# Interface edits in a minibinder against a Hyphomicrobiales helix-turn-helix protein

The starting design was a 72-residue helical minibinder, modelled against a helix-turn-helix protein from Hyphomicrobiales.

Target sequence: MAHVSSHTSVQPDEWLCTKEVARLTKLSPSLYEKARLPGRWNGLPWYKIGGRVLYRKSEVLAWMDSFRIEGGVRHV

Starting design: SEEEEEEEYRYIKRRLEEMIDILEEYVKKGHISEDLLEKLRFLVDLADDLESARGVYKFIKNILEAVEEAAS

Modelled complex:
């Protein structure tokens, strides 16, 4: 039995192919293809759905955010 | 030509390693985290063809410039 609140709008997650991920991140498609090789996990999940490789846009954005340069500017 | 592309690839990979060495110094100074450096090393390792190496070069160079600006 599942309860779902209907008062909160949840944005549907978008599915991206490898080329769309490359375009979004300004990195090459071949980089992502290499990252999917066994033993080469880079923290970006991917999915095989119906013979297609897909990514969740939210996970791609979170992965890109992990390259954020934290604090470092001193106040003067 | 294929030979020119191989030479460009080797040049870019050498430049990538140089930028990583510089970023390592910024880690030692506390300007960026070790975790960020490890992620960048991972991208360099993945970049094993000319197209990916060109992309990773631009990506890391932008980060290095931001780190240098923040550290100044």
């Amino acid at each position: 039995m599942a309860h779902v609140s209907s008062h909160t709008s949840v944005q549907p997650d978008e599915w991206l192919c490898t080329k769309e991920v490359a375009r979004l991140t300004k990195l090459s498609p071949s980089l992502y293809e290499k990252a999917r090789l066994p033993g080469r996990w880079n923290g970006l999940p991917w999915y095989k759905i119906g013979g297609r490789v897909l990514y969740r846009k939210s996970e791609v954005l979170a992965w890109m955010d992990s390259f954020r340069i934290e604090g470092g500017v001193r106040h003067v | 030509s294929e030979e020119e592309e191989e030479e460009e690839y080797r040049y870019i990979k050498r430049r990538l390693e140089e930028m990583i060495d510089i970023l390592e110094e910024y880690v030692k100074k506390g300007h960026i985290s070790e975790d960020l450096l490890e992620k960048l090393r991972f991208l360099v390792d993945l970049a094993d063809d000319l197209e990916s190496a060109r992309g990773v070069y631009k990506f890391i160079k932008n980060i290095l410039e931001a780190v240098e600006e923040a550290a100044s």

All structures and binding effects described here were computed, and none was measured in the laboratory.

The binder met the target through its second and third helices and the loop between them. Binder residues Leu36, Lys39, Leu40, Leu43 and Phe59 gathered around the target's Phe67, while Leu46, Ser52 and Val56 lay against the target's Leu31. The binder's Asp45 formed a salt bridge with target Arg40, and its Asp48 and Asp49 paired with target Lys34. Each mutant was built on, and compared with, the best design so far, called the template.

## F42M

Once F42M was made, the predicted interaction with the target was strengthened. In the binder's second helix, Phe42 had rested on target Arg40, Trp41 and Asn42, whereas Met42 only grazed Trp41. A flexible side chain may have been easier to accommodate than a rigid ring, although the reduced contact did not itself explain the gain. This mutant became the template.

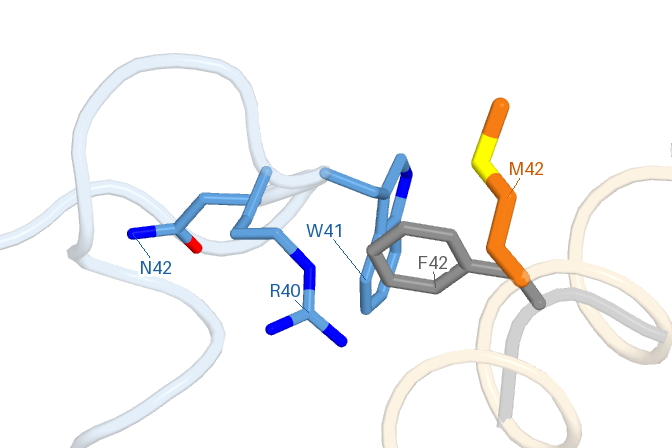
F42M beside target Arg40, Trp41 and Asn42, with the old side chain in gray, the new one in orange and target residues in blue. Here and below, any dashes link polar atoms that lie close in one sampled model; only those that persist from model to model count as bonds in the text.

## K39L + L46A

The K39L + L46A mutant's predicted grip on the target was far looser than before, and it could not be placed reliably. In the template's second helix, Lys39 had hydrogen-bonded to target Ser66 and leaned on Phe67, while Leu46 had nestled among target Leu31, Lys34, Ala35, Arg40 and Trp41. Leucine cannot make that hydrogen bond and alanine fills much less space, so either edit could have been responsible. Neither was kept.

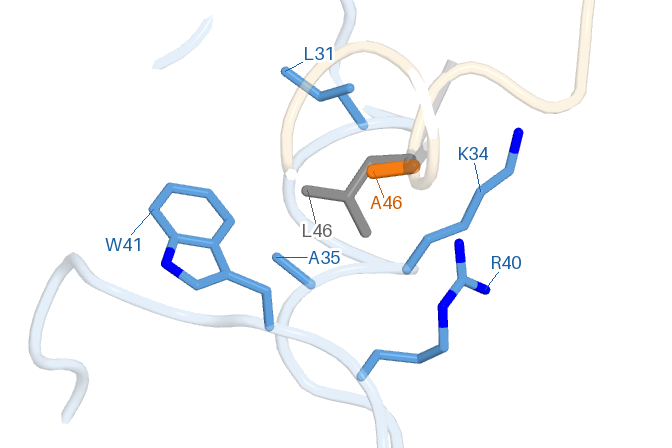
L46A, laid onto the earlier design's pose, with target Leu31, Lys34, Ala35, Arg40 and Trp41.

## L46M + A70E

The L46M + A70E substitutions reduced predicted affinity and were discarded. Binder Met46 retained target Leu31 and Ala35 but lost Lys34, Arg40 and Trp41, suggesting that an unbranched chain filled the site less well. Near the binder's end, the new glutamate brushed target Ile69 and Arg74, where alanine had made no lasting contact. Binder Gly30 also gained a backbone hydrogen bond to target Gly72.

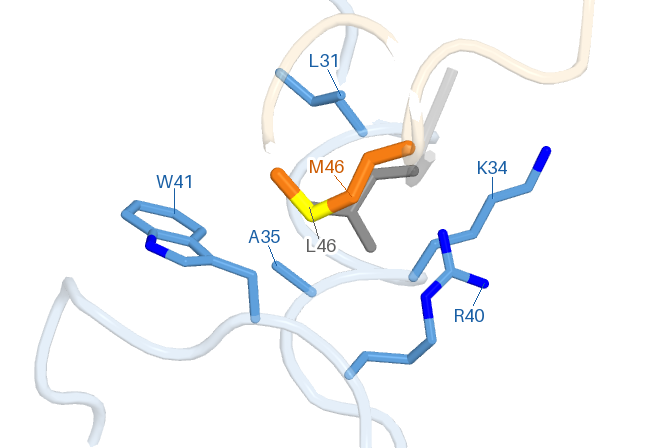
L46M among target Leu31, Lys34, Ala35, Arg40 and Trp41.

## L36K + L46E

As far as predicted binding went, L36K + L46E was strongly detrimental, and the template stood. Binder Lys36 lay on target Phe67 as leucine had. Binder Glu46 formed a salt bridge with target Arg40 but left Leu31, Lys34 and Trp41, while binder Asp45 lost its own bonds to Arg40. The new acid may simply have displaced an existing partner at the expense of hydrophobic packing.

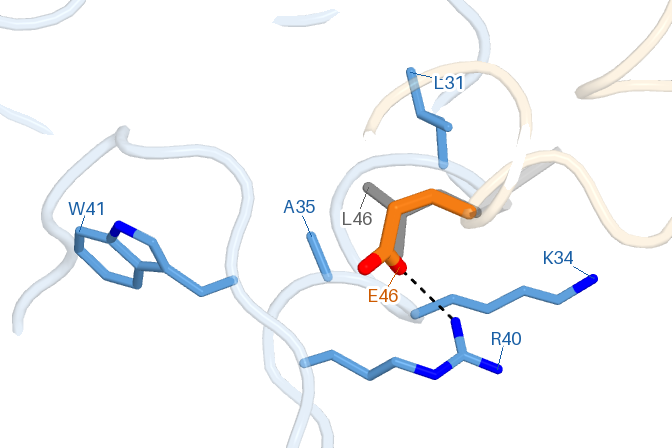
L46E with target Leu31, Lys34, Ala35, Arg40 and Trp41.

## A47R

Upon A47R, the complex was predicted to form much less readily, and the edit was dropped. Ala47, in the binder's connecting loop, had lightly touched target Leu31, whereas arginine found no stable partner. Binder Leu43 replaced Val56 against Leu31, hinting that the long, charged side chain had disturbed the surrounding packing.

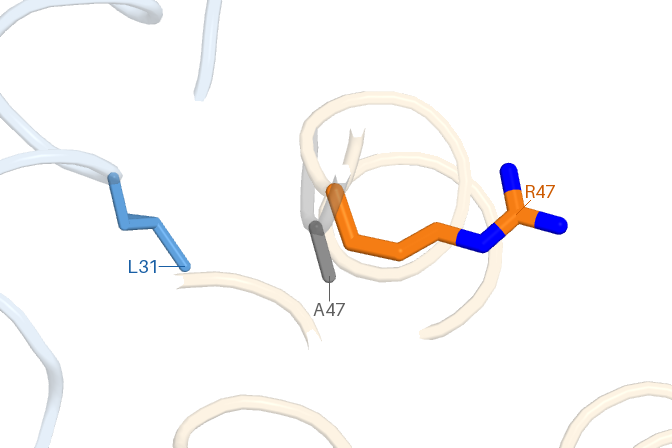
A47R near target Leu31.

## A47L

Against the target, the A47L mutant was predicted to perform far worse than the template and was set aside. Leucine skimmed target Leu31 as alanine had, but the binder lost the salt bridges from Asp45 to target Arg40 and from Asp49 to target Lys34. Its Phe59 also left target Leu27. Since charged and nonpolar replacements both fared poorly, size was the likelier problem at position 47.

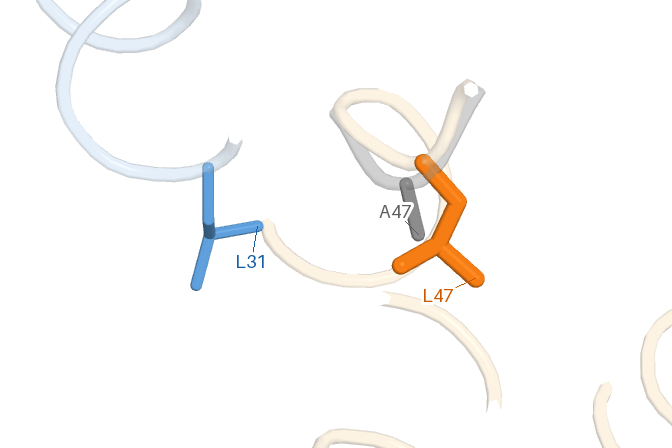
A47L near target Leu31.

## F59Y

Once F59Y was made, the modelled interaction was severely undermined, so phenylalanine was retained. From the binder's third helix, Phe59 had contacted target Leu27, Met64 and Phe67. Tyrosine lost Met64, while binder Val56 and Ile63 came away from target Leu31 and Phe67, respectively. This nonpolar patch probably offered the added hydroxyl neither room nor a hydrogen-bonding partner.

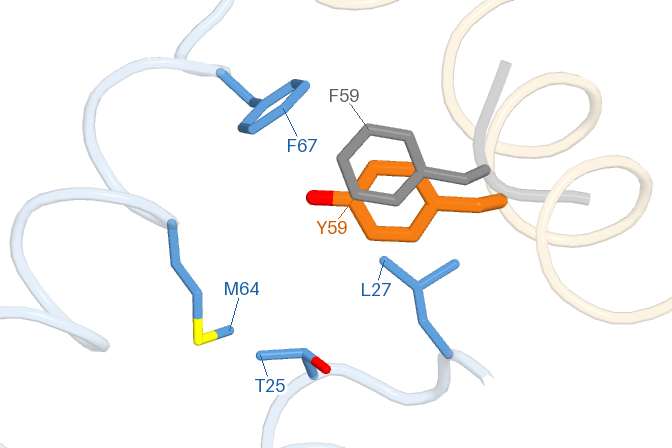
F59Y with target Thr25, Leu27, Met64 and Phe67.

## S33T + G55S

The S33T + G55S mutant's computed grip was tighter than before, and it became the template. Binder loop position 33 stayed clear of the target with either residue. In the third helix, Gly55 had only skirted target Lys26 and Leu27, but Ser55 settled against Leu27 and Ser28 and hydrogen-bonded to the Ser28 backbone. Binder Ser52 also gained a hydrogen bond to the backbone of target Leu31. A small hydroxyl beside exposed backbone plausibly helped, although G55S was not tested alone.

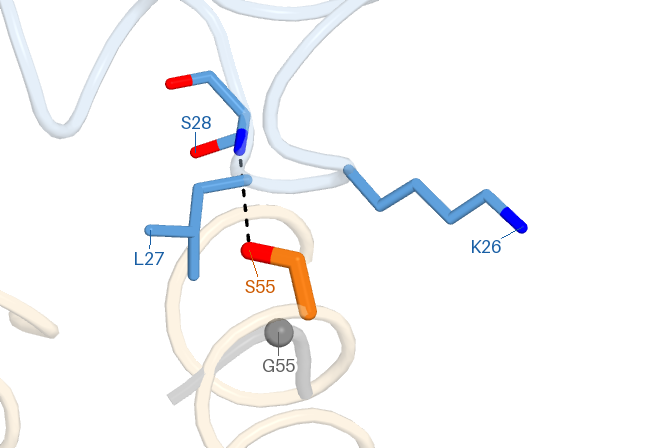
G55S beside target Lys26, Leu27 and Ser28.

## F59Y + I63A

The F59Y + I63A substitutions sharply reduced predicted affinity and were not adopted. Binder Tyr59 held target Phe67 but lost Leu27 and Met64. One turn along the helix, Ile63 had rested on Phe67, whereas Ala63 merely grazed target Ile69. Any space freed by the smaller neighbour apparently did not make tyrosine acceptable.

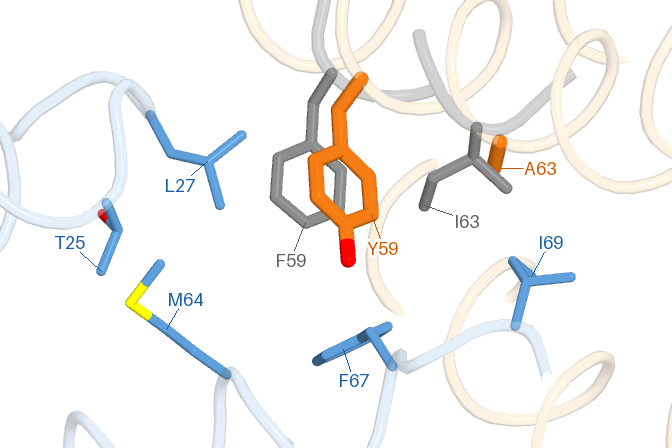
F59Y + I63A with target Thr25, Leu27, Met64, Phe67 and Ile69.

## L40W + V56L

For predicted binding, L40W + V56L was highly detrimental, leaving the template unchanged. Binder Trp40 contacted target Phe67, as leucine had, and gained no new partner. Binder Leu56 gave up valine's contact with target Leu31 and only brushed Leu27. Both edits added bulk, which may have upset the fit between the binder's helices.

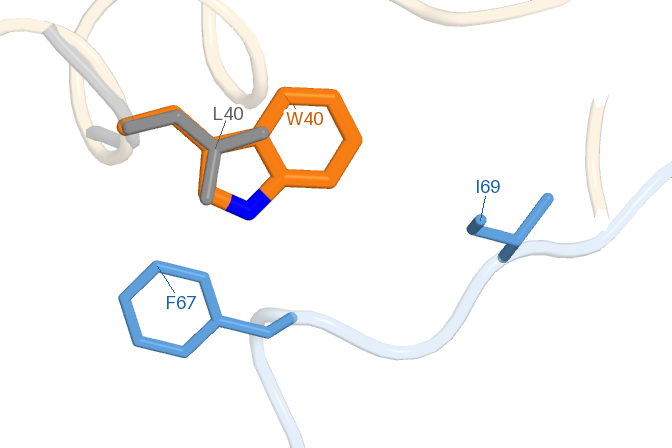
L40W beside target Phe67 and Ile69.

## D48P + F59Y

Upon D48P + F59Y, the complex was expected to form far less readily, and no dependable binding arrangement emerged. Proline removed the charge that had paired binder Asp48 with target Lys34, and may have constrained the loop. However, F59Y had been very damaging alone, so proline's share could not be judged. Both edits were discarded.

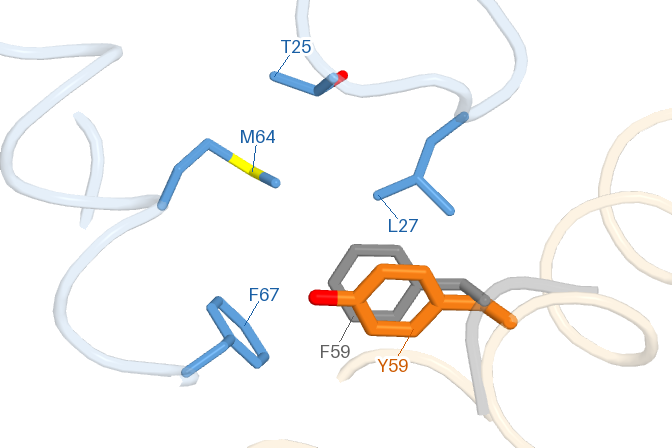
F59Y with target Thr25, Leu27, Met64 and Phe67.

## D48S + E51D

The D48S + E51D mutant was predicted to perform on par with the template, which was retained. Binder Ser48 still touched target Lys34, without the salt bridge, and Asp51 remained at the fringe near target Ser28 and Ser30. Binder Ser52 exchanged its hydrogen bonds to target Ser28, Ser30 and Leu31 for one from its own backbone to Ser28. This polar edge seemed tolerant of rearrangement.

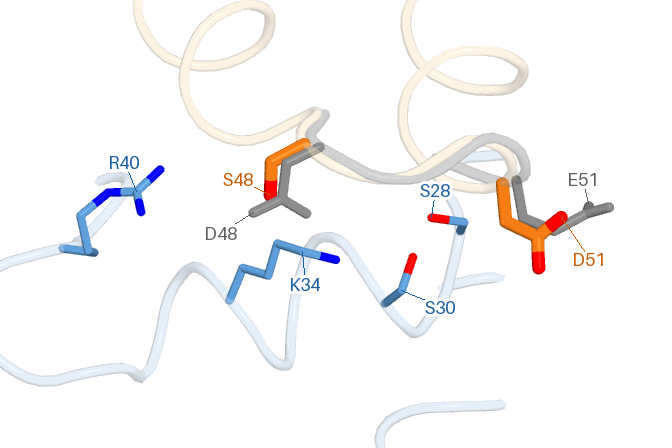
D48S + E51D with target Ser28, Ser30, Lys34 and Arg40.

## D48E + A70K

Once D48E + A70K was made, the predicted interaction was strengthened, and both edits entered the template. With its longer reach, binder Glu48 formed a salt bridge with target Arg40 in place of Lys34, which remained paired with binder Asp49. Binder Lys70 made only glancing contact with target Ile69 and Glu70. The new pairing was a plausible source of the gain, but the edits were not separated.

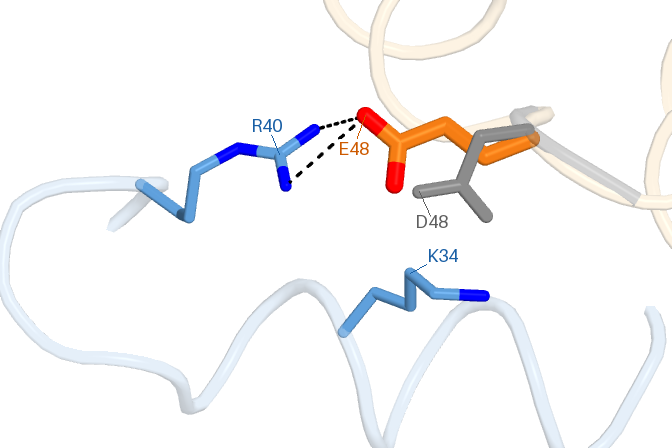
D48E with target Lys34 and Arg40.

## L43G

The L43G mutant's modelled grip was looser than before, so leucine stayed. Binder Leu43 had lain against target Trp63 and Phe67, whereas glycine scarcely reached Leu31. Binder Ser52 also lost its hydrogen bond to the target's Leu31 backbone. Removing the side chain probably left a cavity beside the aromatic rings and may have weakened the helix.

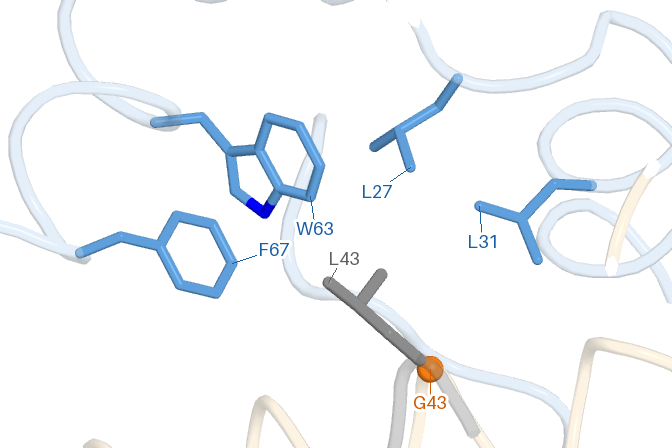
L43G with target Leu27, Leu31, Trp63 and Phe67.

## L36R

The L36R substitution reduced predicted affinity and was not carried forward. Binder Arg36 kept target Phe67, extended to Arg68 and Ile69, and hydrogen-bonded to the Arg68 backbone, while binder Lys39 lost its bond to the target's Ser66 backbone. The wider contact did not account for the decline, which may have reflected the cost of placing a charge beside Phe67 and Arg68.

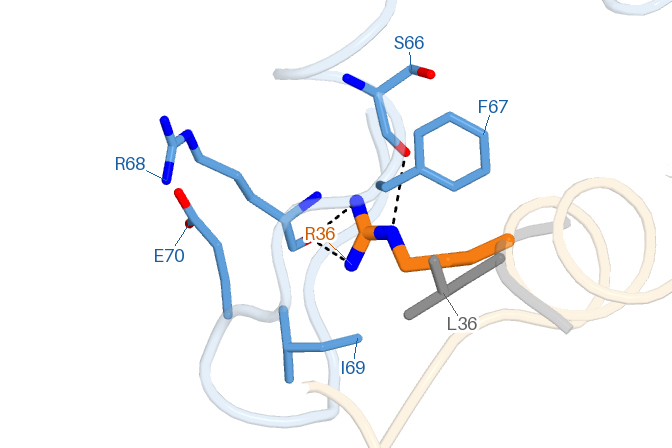
L36R along target Ser66, Phe67, Arg68, Ile69 and Glu70.

## L43F + L46I

In terms of predicted binding, L43F + L46I was markedly detrimental and was rejected. Binder Phe43 added target Leu27, Leu31 and Trp41 to leucine's partners, but binder Ile46 lost target Lys34 and Trp41. The larger ring may have crowded the interface, or isoleucine's branching near the backbone may have fitted poorly.

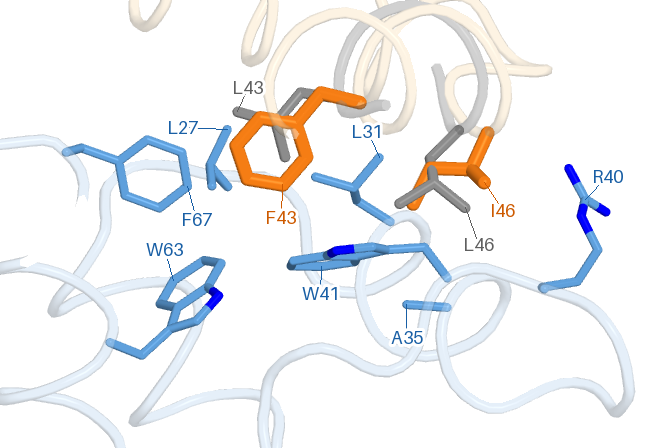
L43F + L46I with target Leu27, Leu31, Ala35, Arg40, Trp41, Trp63 and Phe67.

## E48W

Upon E48W, the modelled complex formed less readily, and glutamate was kept. Tryptophan lay against target Lys34 but could not replace the salt bridge to Arg40. Binder Lys39 also lost its hydrogen bonds to target Ser66, and binder Ser52 no longer leaned on target Leu31. Because serine had been tolerated here in an earlier mutant, bulk may have mattered alongside the lost charge.

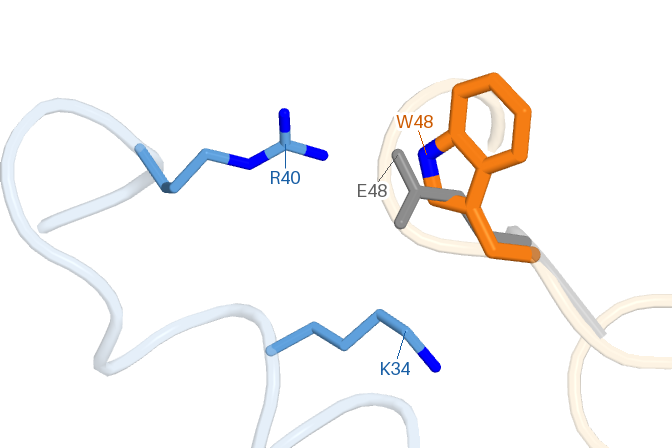
E48W with target Lys34 and Arg40.

## K70D

Against the target, the K70D mutant was predicted to perform about as well as the template, which it did not replace. Binder Asp70 skimmed target Ile69 through Gly72, much as lysine had skimmed Ile69 and Glu70. Tolerance of a reversed charge suggested a peripheral position, and pointed to D48E as the likelier contributor to the earlier gain.

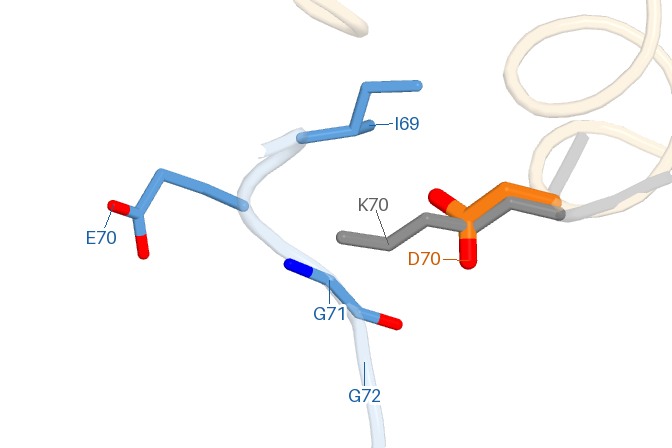
K70D beside target Ile69, Glu70, Gly71 and Gly72.

## The final design and the target's preferences

The best design carried S33T + F42M + D48E + G55S + A70K. Its interface was modelled with confidence, and it was predicted to bind far better than the starting design.

Final design: SEEEEEEEYRYIKRRLEEMIDILEEYVKKGHITEDLLEKLRMLVDLAEDLESARSVYKFIKNILEAVEEKAS

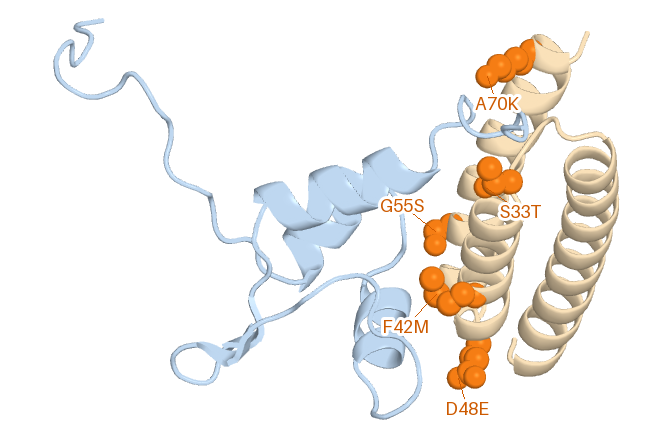
The whole final complex, with the target in pale blue, the binder in pale orange and side chains that differ from the start as orange spheres.

The predictions favored a closely fitted nonpolar centre. Binder Leu36, Leu40, Leu43, Phe59 and Ile63 surrounded target Phe67, with Leu43 also reaching Trp63 and Phe59 reaching Leu27 and Met64. Binder Leu46 occupied the site between target Leu31 and Trp41, and every mutant that replaced it fared worse, though each carried a second edit. Beside Trp41, methionine was preferred to phenylalanine at binder position 42.

Around this centre, the predictions favored acids at binder positions 45, 48 and 49, facing target Arg40 and Lys34. They also favored small hydroxyl side chains at 52 and 55, beside target Leu27 to Leu31, and the best design kept Lys39 bonded to target Ser66. Binder position 70 accepted either charge.

The models argued against enlarging binder Ala47, adding a hydroxyl to Phe59, removing the side chain of Leu43, or introducing arginine at 36 or tryptophan at 48. Larger side chains that touched more of the target did not necessarily improve predicted binding, and shape and chemical fit appeared to matter more.